Researcher: What surface of the target, a pyrimidine dimer DNA glycosylase, does this 75-residue minibinder cover?

Target: MRMWMVNPRVMCRQHLLGEHVEIHMLIGAIGRGKSVRGYLEKGLLEVHSLYSRHEELVEEMKRRGYCHRSDVEEKWRTVEKLGAIDRKKSLEELAKRCPRCKRRISENRN

Starting binder: QIELERAAEEDDEDDDEFLFLAFEYFRKYLRKLLEEAGNSEDDDDAFDERDQELYEEFLEEVDEYFIRILDIEEE

Predicted starting complex, target first:
Amino acid sequence: MRMWMVNPRVMCRQHLLGEHVEIHMLIGAIGRGKSVRGYLEKGLLEVHSLYSRHEELVEEMKRRGYCHRSDVEEKWRTVEKLGAIDRKKSLEELAKRCPRCKRRISENRN
Amino acid sequence: QIELERAAEEDDEDDDEFLFLAFEYFRKYLRKLLEEAGNSEDDDDAFDERDQELYEEFLEEVDEYFIRILDIEEE
């Protein structure tokens, strides 16, 4: 489980919706006071980006014709910076794990 | 009882492990849901209105799960 932070167009359906639900889970956990330190230390979470990443994922879901009804509260738009994700490493890991995403990445090159 | 002792000794590391297991459970649930919605090896055209409803219901279950867990572990 992690934030991928890659171009949503290169994500297969499973990873696109997977990151979308993970964002809701992370928001739910942080908002209820649960520790996410392990995710922060591993470079899997960027708290200040949860809102904007959700919007990026929803935009791609809508582009694919998916109906989306699960919003994120506006208070997540302006949270303190916490955590960092290496987007280049994230893209490389996604391509390594998932043949479908790897195929989409190569097709999106042009 | 092992779970009661773990609950009484909760700290940041226990929260991380709990969250990891919950995330893995819901990730597998989502995978099964999408496989039933259509050919998981194919493009996104197989995601119809019923599949979208099931996905939104799944998100509600995720929210309810976190509410229940937090209520049990509150002091």

Modeller: A largely helical face, where the target's nonpolar L17, V21 and M25 are bordered by arginines and lysines. The binder's second and third helices lie across it. All structures and binding outcomes here are computed predictions, not laboratory measurements.

Researcher: Each trial changes the parent, the best binder so far. What does D44N/E53R/F58W do?

Modeller: It gives a predicted loss, with no reliable placement. Loop residue D44 gives up the charge pairing it with target R64 and R104. In helix 3, E53R puts a like charge by target R69, and F58W enlarges the ring against target V21. Any could be responsible.

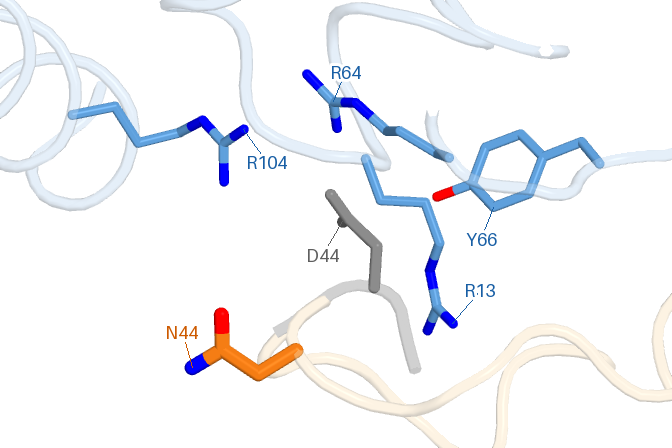
D44N near target R64 and R104, with the old side chain gray, the new orange and target residues blue. Dashes in these pictures mark polar contacts in a single prediction; the discussion ignores those that don't recur across predictions.

Researcher: And F23M/E41A/Y55L/F66M?

Modeller: Another predicted loss, with docking uncertain. Binder F23 and F66 lose the rings lying against target M25, and Y55 loses its hydroxyl near target H20. Their effects cannot be separated from trimming loop residue E41 beside target R100.

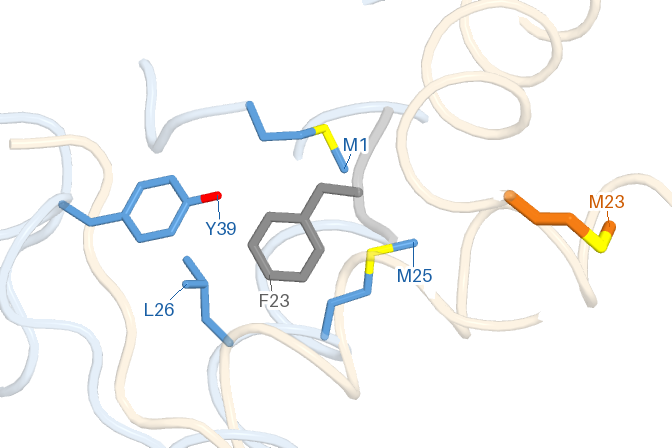
F23M among target M1, M25, L26 and Y39.

Researcher: What about D16E, in helix 2?

Modeller: Predicted binding is essentially unchanged. The longer acid keeps a hydrogen bond to target G38's backbone and adds one to target S35. The parent stays.

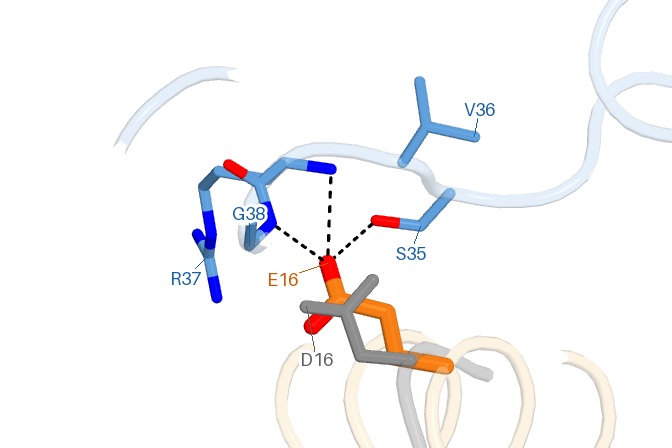
D16E beside target S35 and G38.

Researcher: F23Y/L30P/I67L?

Modeller: A loss is predicted, and no dependable complex emerges. Proline replaces a leucine touching target L17 and may disrupt helix 2, though the hydroxyl added at binder position 23 or the swap near target R32 could contribute.

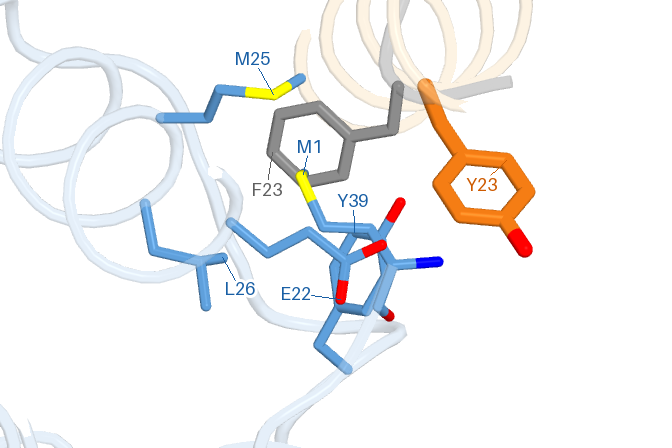
F23Y among target M1, E22, M25 and Y39.

Researcher: I67D, in helix 3?

Modeller: This brings a predicted gain and becomes the parent. Isoleucine only grazes target R32, whereas aspartate forms a salt bridge, which likely suits this basic edge. Binder D45 also picks up target R64 and R104.

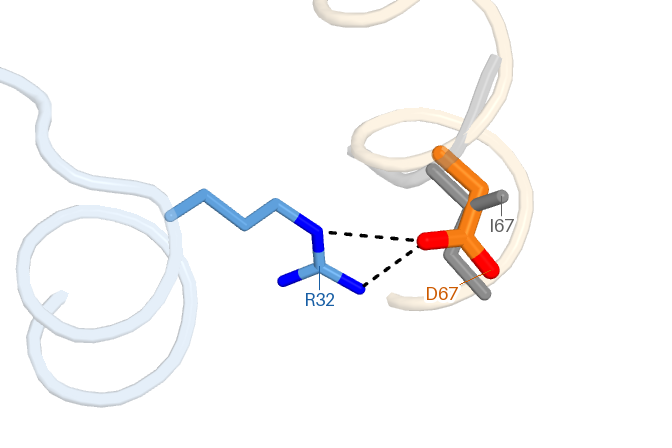
I67D beside target R32.

Researcher: How does D12E/F47K/F58V fare?

Modeller: It suffers a large predicted loss, leaving placement unresolved. The parent's loop residue F47 nestles against target R13, L17 and Y66, where lysine may be repelled. Lengthening the acid paired with target R37 and shrinking the ring on target V21 are also suspects.

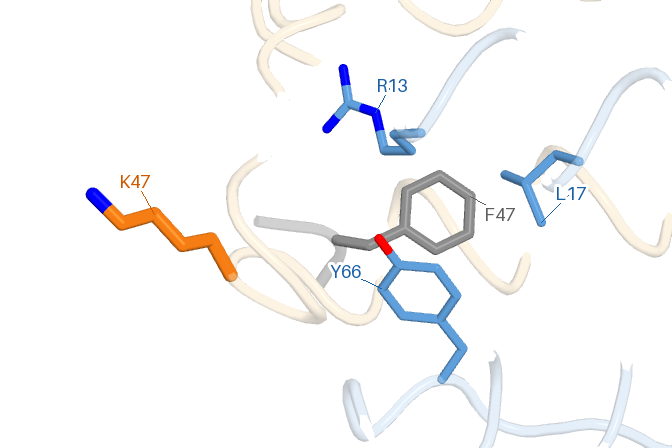
F47K among target R13, L17 and Y66.

Researcher: F20D, in helix 2?

Modeller: The prediction holds level, so the parent stays. Aspartate hydrogen-bonds to target Y39, which phenylalanine merely brushes, but binder D45 loses its salt bridges as neighboring acids gain others.

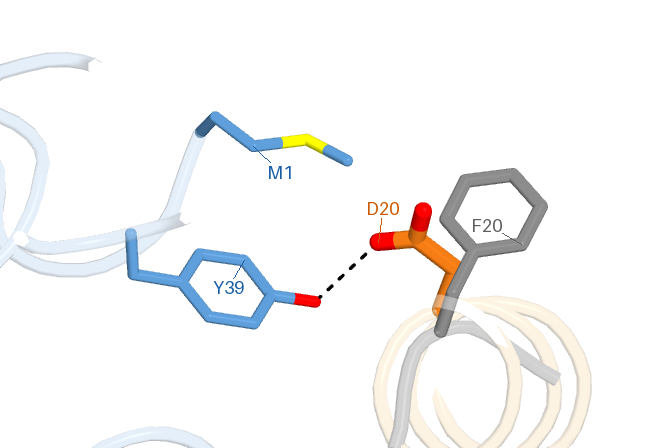
F20D near target M1 and Y39.

Researcher: D15E/Q52H/E53V?

Modeller: That is a predicted loss, without a trustworthy pose. In helix 3, Q52 hydrogen-bonds to the backbone of target G65 and C67, which histidine may not manage. Binder D15's hold on target S35 could suffer too, while E53 has no stable partner in this parent.

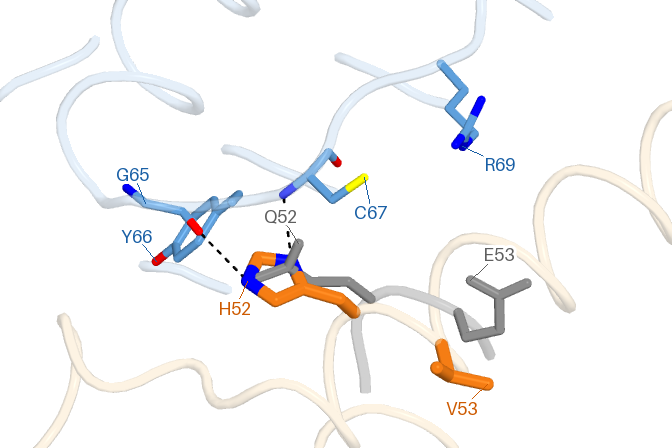
Q52H/E53V near target G65, Y66, C67 and R69.

Researcher: L19K/F23A/E56S/D67R?

Modeller: The predicted loss is large, and the docking unclear. Helix 2 acquires a charge against target A29 and loses the ring spanning target M1, M25, L26 and Y39. Helix 3 loses an acid beside target R69 and presents arginine to target R32. All are plausible costs.

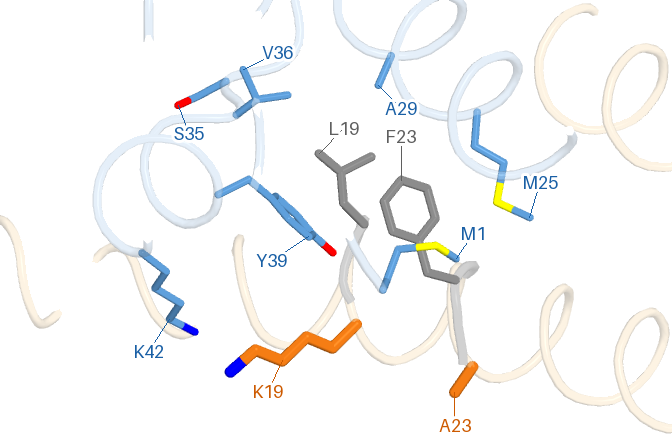
L19K/F23A near target M1, M25, A29 and Y39.

Researcher: F66M alone?

Modeller: Predicted binding scarcely moves, and the change is not kept. This helix 3 position still touches target M25, trading target R32 for A29.

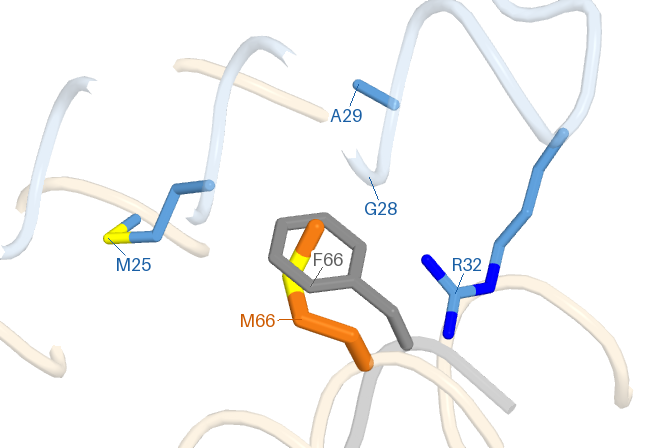
F66M beside target M25, A29 and R32.

Researcher: D12Q/E41Y/D45Y/E56S?

Modeller: A large predicted loss follows, with no convincing complex. Every change removes an acid, including loop residues D12, paired with target R37, and D45, paired with target R64 and R104. Poorer charge matching is a likely cause.

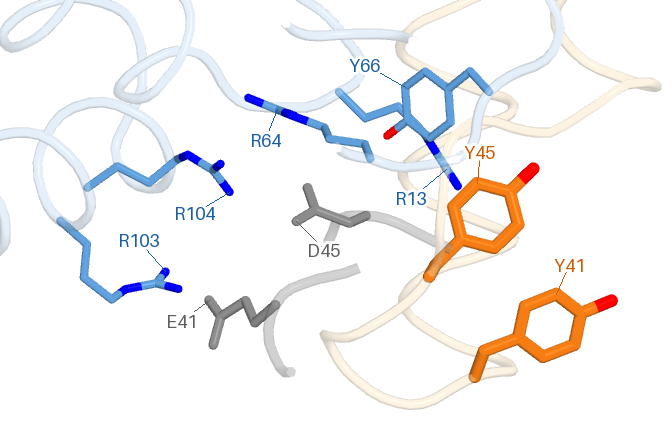
E41Y/D45Y near target R64, R103 and R104.

Researcher: E10V/F26A/Q52S/L70I?

Modeller: Together they yield a predicted gain and become the parent. Binder V10's backbone bonds to target S35. The smaller A26 still reaches target M25, S52 keeps target Y66 and C67, and I70 keeps target R32 and K34. Binder I2 also settles against target K75 and W76. No single change can take the credit.

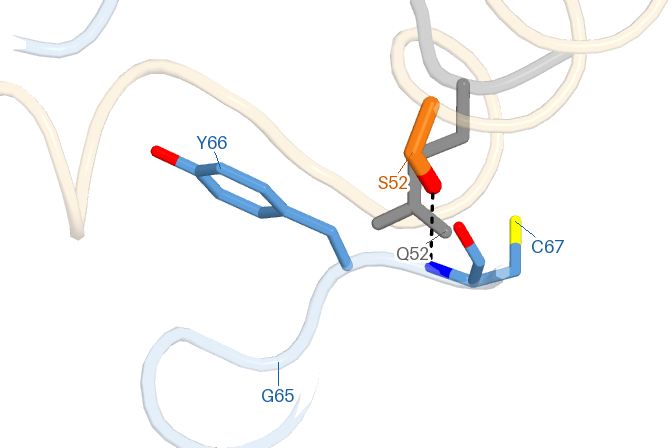
Q52S beside target G65, Y66 and C67.

Researcher: Y55K, in helix 3?

Modeller: It causes a large predicted loss. Tyrosine lies against target L17, H20 and V21 and hydrogen-bonds there. The variant cannot be placed reliably, but a flexible, charged lysine probably replaces that ring poorly.

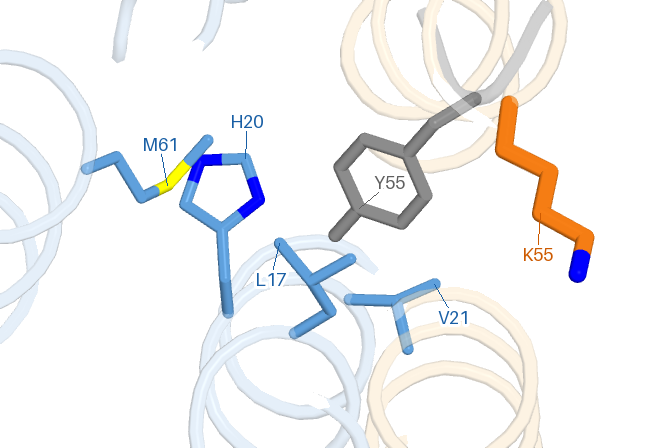
Y55K among target L17, H20 and V21.

Researcher: L19S/L30Y/F47E/D67W?

Modeller: Again the predicted loss is large, with no settled arrangement. Tryptophan cannot form a salt bridge with target R32. Binder L19 and F47 give up nonpolar bulk against target Y39 and Y66 respectively, and tyrosine may crowd target L17.

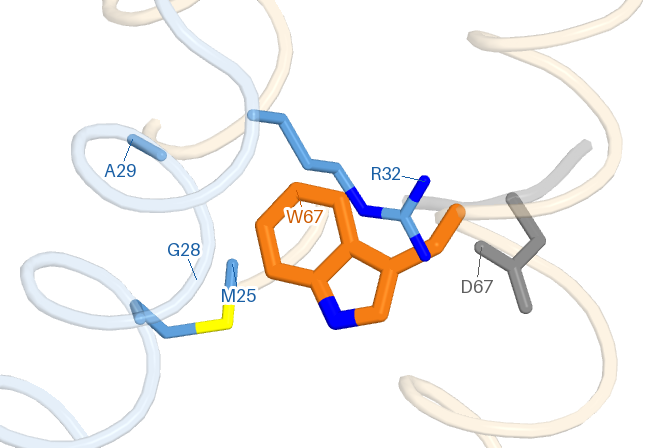
D67W near target G28, A29 and R32.

Researcher: What does F66M do on the current parent?

Modeller: Here it produces a large predicted gain and is carried forward. Methionine keeps target M25, G28 and A29 while releasing R32. Binder F18 now reaches target A29, and binder L19 reaches target L26. A flexible side chain may let this parent seat better, though the local contacts hardly explain the contrast with the earlier trial.

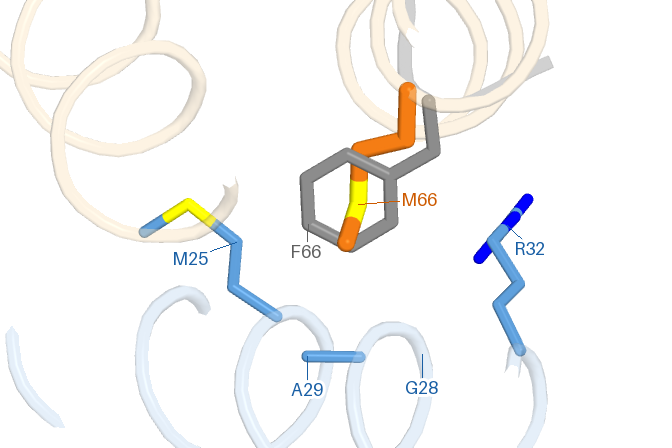
F66M against target M25, G28 and A29.

Researcher: E57D, in helix 3?

Modeller: It is neutral in the prediction and is left behind. Aspartate forms a salt bridge with target R69, which glutamate only skims, so an added ion pair need not help.

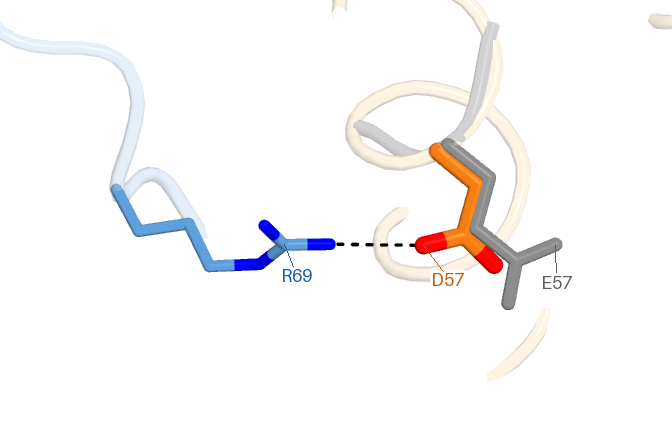
E57D beside target R69.

Researcher: E3P/D16E/A46E?

Modeller: A predicted gain makes this the parent. Near the binder's N-terminus, P3 meets target I30 and G31, and I2 regains target K75 and W76. Binder E16 loses the aspartate's contacts, and loop residue E46 loses a backbone bond to target R13. The new packing may outweigh these, but proline's effect is not isolated.

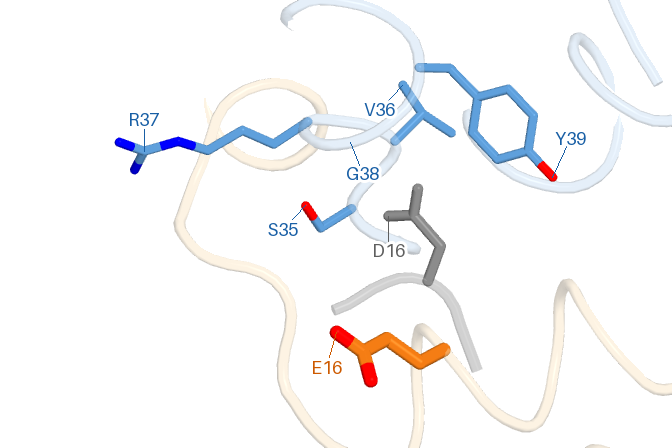
D16E near target S35, R37, G38 and Y39.

Researcher: And Y55L?

Modeller: The result is a predicted loss. Leucine still touches target L17 but lacks tyrosine's hydrogen bonds and its contact with target H20, while binder F58 leaves target V21. Nonpolar contact alone seems insufficient here.

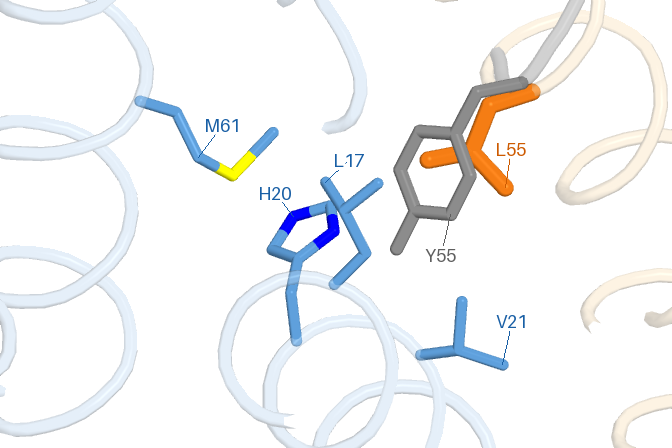
Y55L among target L17, H20 and V21.

Researcher: Which design is best overall?

Modeller: The one combining I67D, E10V/F26A/Q52S/L70I, F66M and E3P/D16E/A46E. It shows a large predicted gain over the start, with a confidently modelled interface.

Final binder: QIPLERAAEVDDEDDEEFLFLAFEYARKYLRKLLEEAGNSEDDDDEFDERDSELYEEFLEEVDEYMDRIIDIEEE

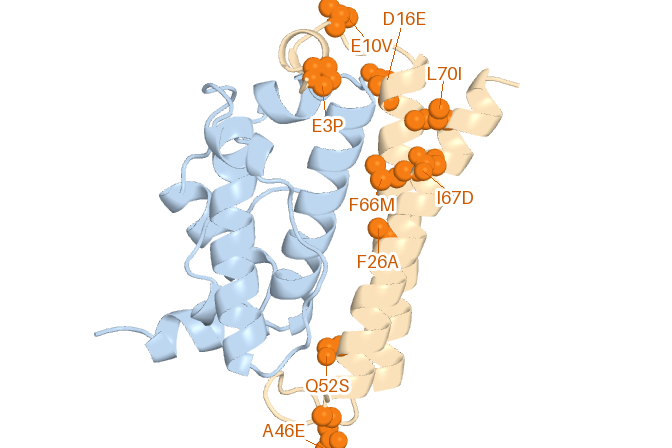
The final complex, with the target pale blue, the binder pale orange and side chains differing from the start as orange spheres.

Researcher: So what does this target want from a binder?

Modeller: The predictions favor a nonpolar center with acidic edges. The clearest case is binder Y55, whose ring and hydrogen bonding by target L17 and H20 are matched by neither leucine nor lysine. Binder F23 covers the patch around target M25, and F47 that around target L17, although both are altered only alongside other positions. Methionine at binder position 66 can help greatly, depending on the rest of the design, and alanine suffices at 26.

At the edges, they favor aspartate at binder position 67 facing target R32, an acidic loop near target R64 and R104, and possibly nonpolar N-terminal residues against target I30 and W76. They argue against stripping several acids together, putting charges into the nonpolar center, facing target arginines with arginine, or placing proline within helix 2, though most of those warnings rest on combined changes.